# A nanobody interface with flagellar protein FliS

The target is flagellar protein FliS from a Planctomycetaceae bacterium.

Target sequence: MSGLSAYQQVSTRQLTRIDLLVALYDTTLRSLKRGATLLIQSADEEFQQERLKATRLLLGLLSGIDPEYDEIAKNTYRLVIFALDQISEHSPRHWESAHEVISQLREGFHAIRAEANRLQATGEIPDIQAESNISLSVG

Starting nanobody, numbered sequentially along the chain: QVQLQESGGGLVQPGGSLRLSCAASGTGSLSELVGWYRQAPGKERELVASILRNGKTGYAESVEGRFTISRDNVKNTLYLQMNSLKPEDTAMYYCRDYLTNSWGQGTQVTVSS

Predicted starting complex, target first:
Amino acid sequence: MSGLSAYQQVSTRQLTRIDLLVALYDTTLRSLKRGATLLIQSADEEFQQERLKATRLLLGLLSGIDPEYDEIAKNTYRLVIFALDQISEHSPRHWESAHEVISQLREGFHAIRAEANRLQATGEIPDIQAESNISLSVG
Amino acid sequence: QVQLQESGGGLVQPGGSLRLSCAASGTGSLSELVGWYRQAPGKERELVASILRNGKTGYAESVEGRFTISRDNVKNTLYLQMNSLKPEDTAMYYCRDYLTNSWGQGTQVTVSS
């Protein structure tokens, strides 16, 4: 299980929030990659602007995580903090490390969304079929 | 630019308590995410605790349950309440503002038997 438990309670409304969250991850990953590229190119002024942008994006991800929810949420919070530490370094390797961590969080989240969408599109029973035995209507 | 200054360090016996403070000064205020780090001699600096403006917190496993981070957004001050102190907590403690990547000069905490 990736970091998806930090954003639990998937429903129709939650699926829309999941799409927006994936978009935030993608924007963050593009910024992390661009920052590493700017460091390699020695484009210092553009890099400083990108560092501020990437920092704000990572803070946005962090604000969406409740580290008290469960152990996976706590660990996801720590990983985003790790990424924030990495991009404080003037080093392409540190920025690449941040990119790798955030990419792993995103891929786990994306894979769960893709599987849910695939099951719905094919008419197969959603992954939450076993969880519907625990539906709130039953109590 | 925010300027950060820690205070509250000192010498304390094992099992004792200390409260660290970090005041932000200059034209800036504490940003969205602030935290405490520590560095013992010969070791790498490590994160102790972090807190968002909305009050969400994170702790290192080694201090969870013993330390409490808090912030006062009106006084623009970050705190670390340290209880049940152990010799392993001996270190220079630094506050950090993640948005500006600003660090304080540090305050020494020494826990000696």

All structures and binding effects described here are computed, not measured.

## CDR3 near target D85 and S88

The first step is N101D in the binder's CDR3, where the asparagine only grazes target R51 and S88. Predicted binding is reduced, so the starting design remains the reference, the design each new mutation is made on and compared with. The aspartate is just as loosely placed and forms no salt bridge with R51, so it probably brings a charge to the interface with nothing to pay for the water it loses.

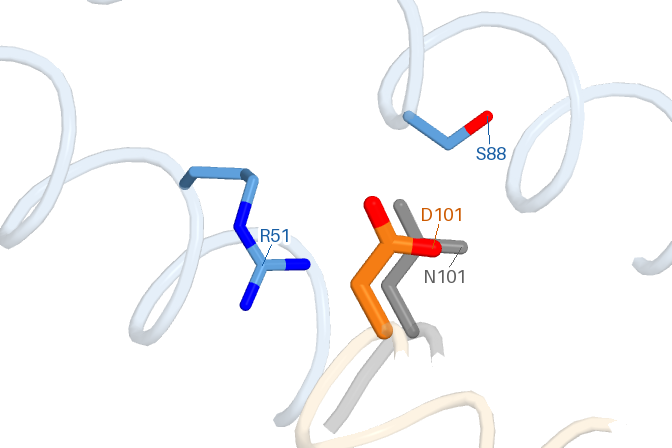
Binder N101D near target R51 and S88, with the old side chain in gray, the new one in orange and target residues in blue. Only one of the repeated predictions is pictured each time, with dashes for its possible hydrogen bonds; a bond that most other predictions lack is treated as absent in the text.

Next comes R96K, also in CDR3, replacing an arginine that forms a salt bridge with target D85. The mutation is predicted to boost binding and becomes part of the reference. The lysine keeps the bridge and adds a hydrogen bond to target S88. Elsewhere, binder E32 settles against target L59, the backbone of binder L99 bonds to target R51, and binder N101 bonds to the S88 backbone. The slimmer cation may let the two surfaces seat more closely.

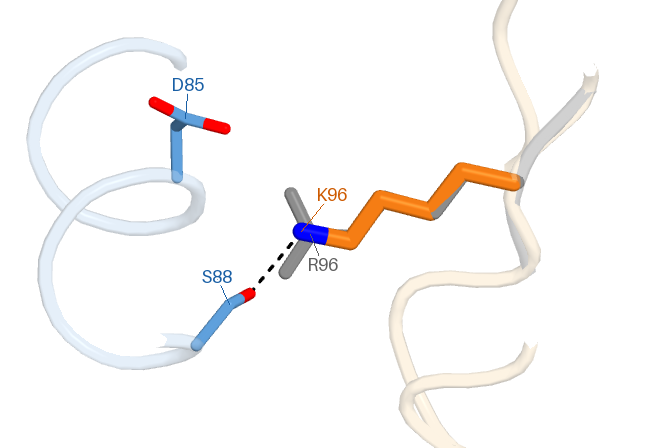
Binder R96K with target D85 and S88, the old binder superposed on the new pose.

N101D is then tried on this new reference, where the asparagine rests against target S88 and hydrogen bonds to its backbone and side chain. This time the variant comes out far behind in the prediction. The aspartate bonds to target H90 instead, and although binder E61 gains a salt bridge with target R78, binder K96 loses its bridge to D85. An amide can donate a hydrogen bond to a backbone carbonyl and a carboxylate cannot, which may be why the mutation costs more now that N101 is engaged.

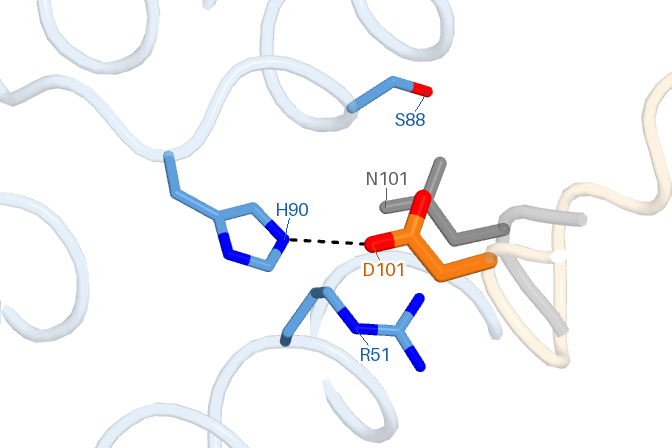
Binder N101D with target R51, S88 and H90.

## The loops facing target Y77, L84 and R51

In CDR2, G58N puts a side chain on a glycine that makes only glancing contact with target Y77. Predicted binding is essentially unchanged, and the glycine stays. The asparagine lies against Y77 and hydrogen bonds to target R78, but these contacts bring no evident benefit, perhaps because ordering and desolvating the side chain costs about as much as they return.

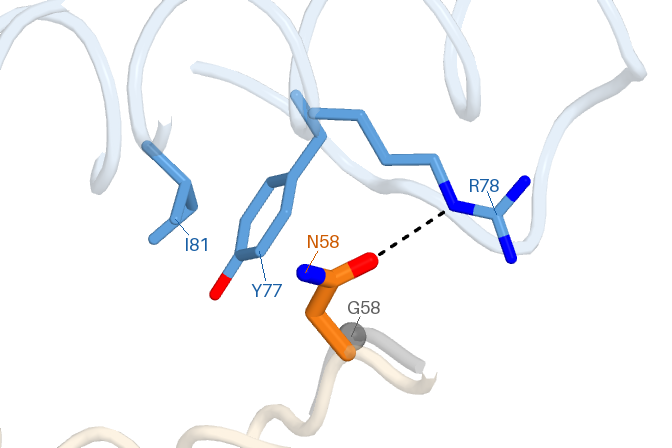
Binder G58N with target Y77, R78 and I81.

Back in CDR3, Y98K replaces a tyrosine that sits against target L84. It is predicted to be very harmful and is not kept. The variant cannot be placed on the target with confidence, so there are no new contacts to interpret. A flexible, charged side chain is presumably a poor substitute for a ring covering a leucine.

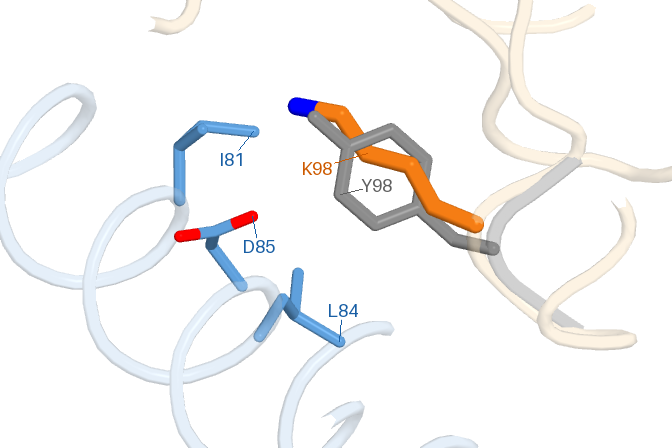
Binder Y98K with target I81, L84 and D85, the variant superposed on the reference pose.

K56D reverses a charge in CDR2, where the lysine hydrogen bonds to the backbone of target S63 and I65 as a helix gives way to a loop. The variant ranks far lower and is dropped. The aspartate contacts target P67 and Y77, with a hydrogen bond from its own backbone to Y77, but it also lies close to target D66. The likely cost is repulsion between the acids, on top of losing an amine well suited to the exposed carbonyls at a helix end.

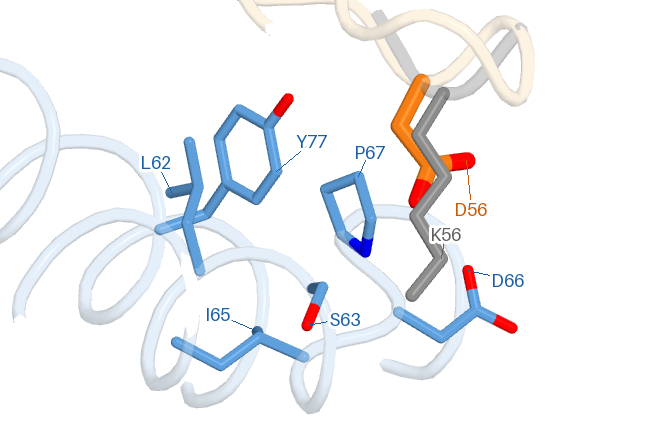
Binder K56D with target S63, I65, D66, P67 and Y77.

T100S removes a methyl group from a CDR3 threonine that just brushes target R51. The mutation is predicted to be harmless but offers no gain, so the reference stands. The serine is equally marginal to the interface, suggesting that the methyl does little work.

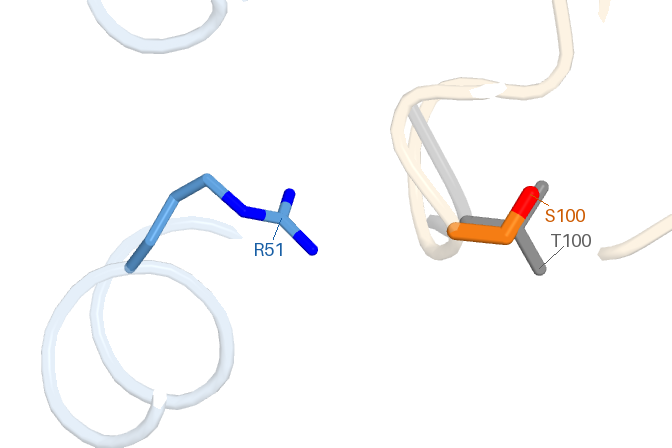
Binder T100S beside target R51.

The next step, K56S, returns to the binder lysine that bonds to the backbone of target S63 and I65. It is predicted to diminish binding, though less than K56D, and the lysine is retained. The serine makes neither bond and hardly reaches target P67 and Y77. Together, the two mutations suggest that losing the long hydrogen bond donor is costly in itself, and that a negative charge near target D66 adds a further penalty.

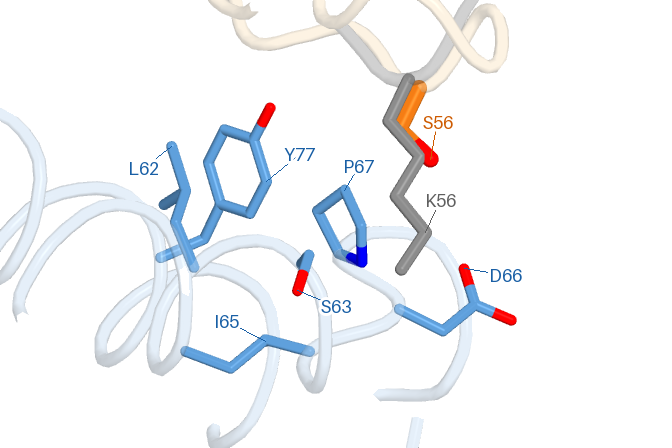
Binder K56S with target S63, I65, D66, P67 and Y77.

Y98D puts a short acid in place of the CDR3 ring that covers target L84. Predicted binding is greatly reduced, and the reference keeps its tyrosine. The nanobody is modelled in a different pose, with the aspartate skimming target G3, A6 and V10 near the N terminus. This probably reflects a weakened hold on the original site more than a useful alternative.

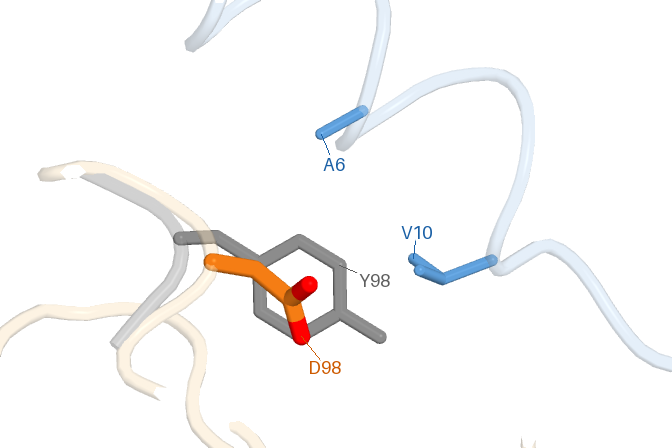
Binder Y98D with target A6 and V10, the old binder superposed on the new pose.

## Nonpolar contacts along the target helices

L52M changes a CDR2 leucine that nestles against target L62 and Y77. The variant comes out ahead in the prediction and becomes the reference, now carrying R96K and L52M. The methionine keeps those contacts and extends to target S63, while binder K56 comes to lie against Y77. A longer, unbranched side chain probably follows this surface better while remaining nonpolar.

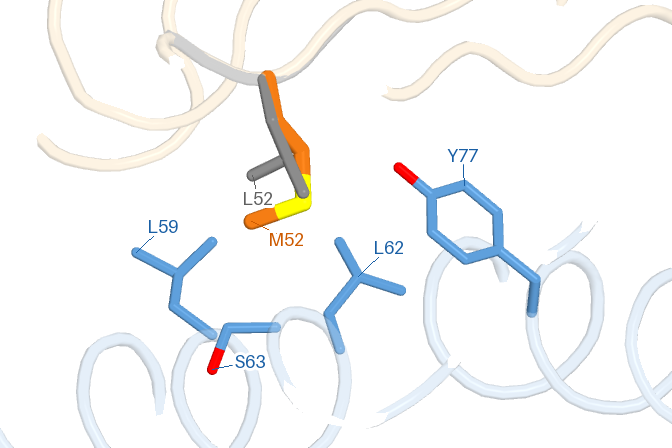
Binder L52M with target L59, L62, S63 and Y77.

In CDR3, L99Y enlarges a residue whose backbone hydrogen bonds to target R51. It ranks about level with the reference and is not carried forward. The backbone bond survives, and the tyrosine lies against target L52 and R56 and hydrogen bonds to the latter. The contacts do not explain why this broader footprint earns nothing.

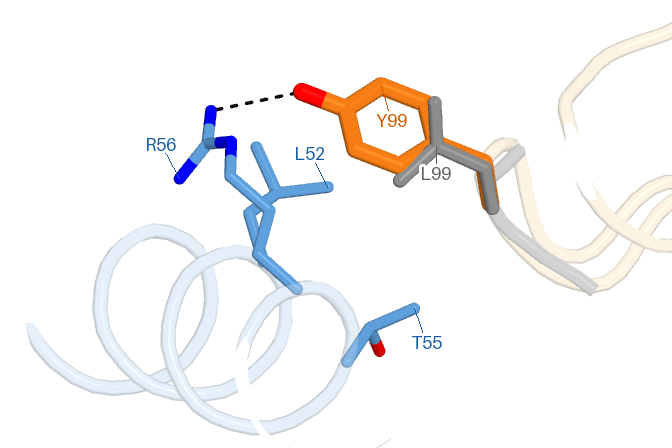
Binder L99Y with target L52, T55 and R56.

Y98S trades the binder tyrosine on target L84 for a small, neutral side chain. The mutation is predicted to diminish binding sharply and is set aside. The serine has no hold on L84 and only faint contact with target R51 and T55. Since it is uncharged, charge alone cannot account for the results at this position; the loss of the ring's nonpolar surface is the more likely common cause.

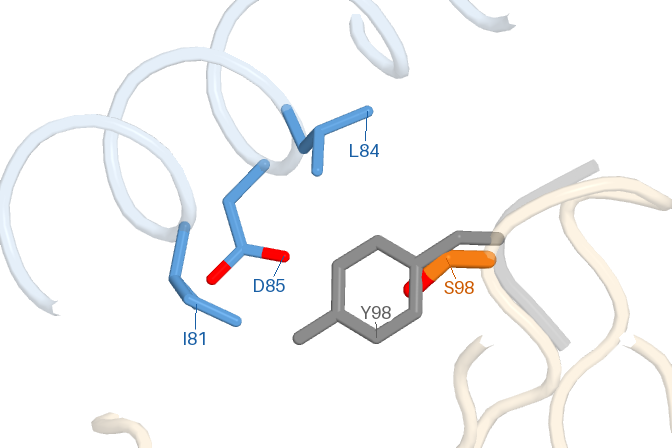
Binder Y98S with target I81, L84 and D85.

Y98F removes the hydroxyl from that same tyrosine against target L84. Predicted binding is improved, and the mutation joins R96K and L52M in the reference. The phenylalanine still rests on L84, so no new contact accounts for the gain. A reasonable inference is that the ring supplies the useful packing, while the hydroxyl is partly buried without a good partner.

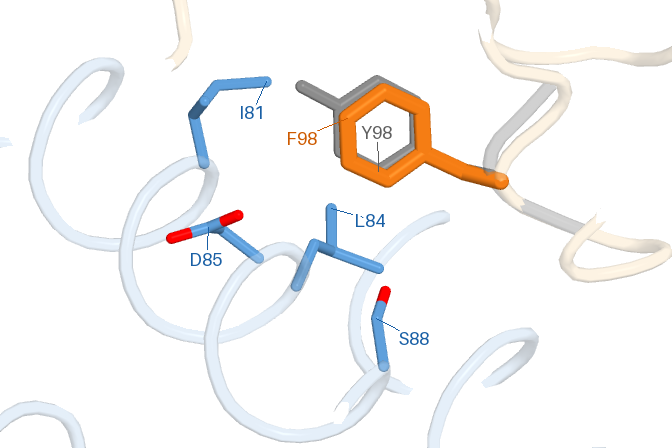
Binder Y98F with target I81, L84, D85 and S88.

## Polar positions near target R51, P67 and S88

T100A strips the hydroxyl and a methyl from the CDR3 threonine at the fringe of target R51. Predicted binding is about the same, and the threonine stays. The alanine likewise scarcely meets R51. Nearby, binder L99 gains contact with target T55, while binder N101 loses its packing against target S88 and its bond to that backbone. These shifts may offset each other, and as with serine, the side chain at position 100 seems to matter little.

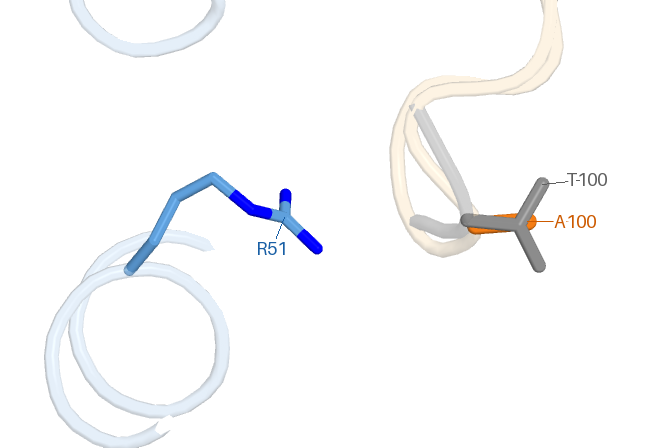
Binder T100A beside target R51.

T57K introduces a positive charge in CDR2, at a threonine in light contact with target P67 and Y77. The variant comes out even in the prediction and is not adopted. The lysine engages those residues no more than the threonine does, probably because there is room for it in solvent.

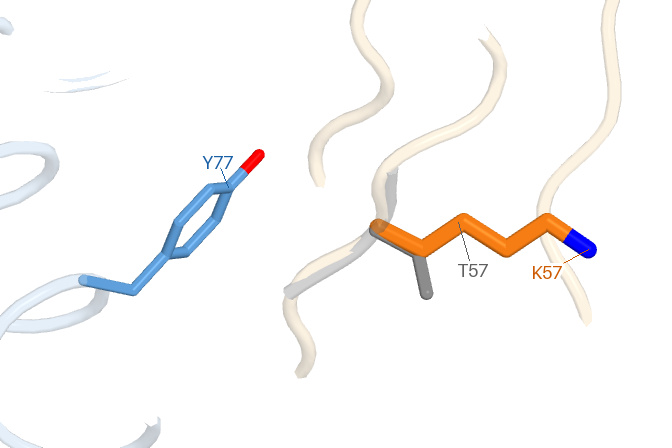
Binder T57K beside target Y77.

K96Q neutralizes the CDR3 lysine, which in the current reference hydrogen bonds to target S88. The mutation is predicted to be very harmful, and the lysine is kept. No reliable pose emerges for the variant. Glutamine can also donate hydrogen bonds, so the loss points to charge or reach. Both arginine and lysine form a salt bridge with target D85 in earlier models, and attraction to that acid may still matter even though the current reference shows no direct bridge.

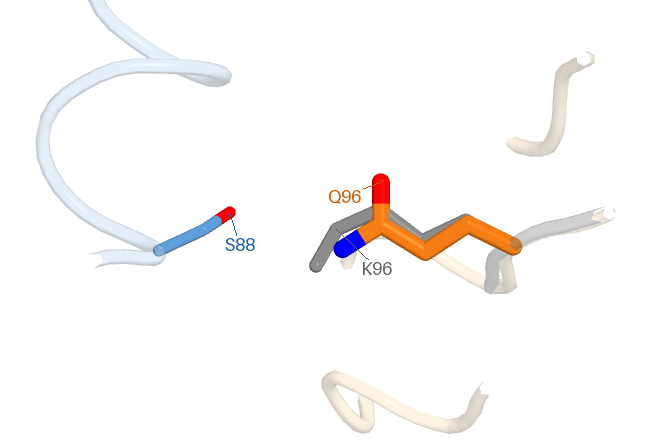
Binder K96Q with target S88, the variant superposed on the reference pose.

## The interface as a whole

The best design carries R96K, L52M and Y98F. It ranks far higher than the starting nanobody, and its interface is predicted with confidence.

Final sequence: QVQLQESGGGLVQPGGSLRLSCAASGTGSLSELVGWYRQAPGKERELVASIMRNGKTGYAESVEGRFTISRDNVKNTLYLQMNSLKPEDTAMYYCKDFLTNSWGQGTQVTVSS

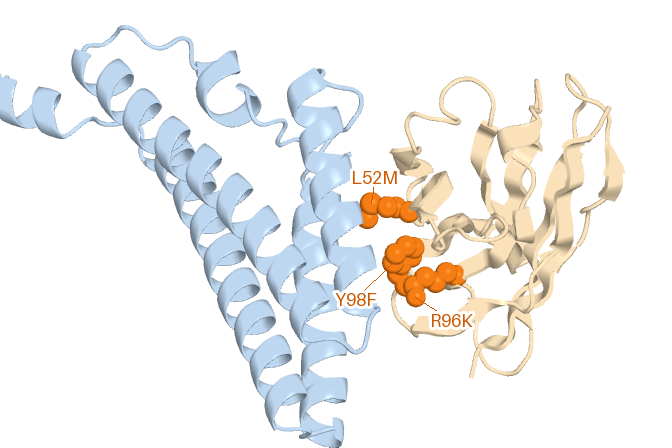
The final complex, with FliS in pale blue, the nanobody in pale orange and the side chains changed by R96K, L52M and Y98F as orange spheres.

The predictions favor a binder that covers the nonpolar side chains of the FliS helices and secures them with well-placed polar contacts. Binder position 98 calls for an aromatic ring against target L84, with phenylalanine preferred to tyrosine. At binder position 52, methionine is preferred to leucine against target L62, S63 and Y77. Lysine is the best residue tried both at binder position 56, where it reaches the backbone of target S63 and I65, and at position 96, near target D85 and S88. At position 101, a neutral amide suits target S88.

Other contacts support the modelled interface but are untested by mutation. Binder L33 lies against target L59, L62 and I81, binder Y37 hydrogen bonds to target D85, and the framework acids E61 and E64 meet the basic patch formed by target K74 and R78.

The substitutions tried at binder positions 57, 58, 99 and 100 leave predicted binding about where it is, even when they add contacts. What the predictions disfavor is a small or charged residue at 98, a short side chain and especially an acid at 56, an aspartate at 101, and a neutral glutamine in place of the positive charge at 96.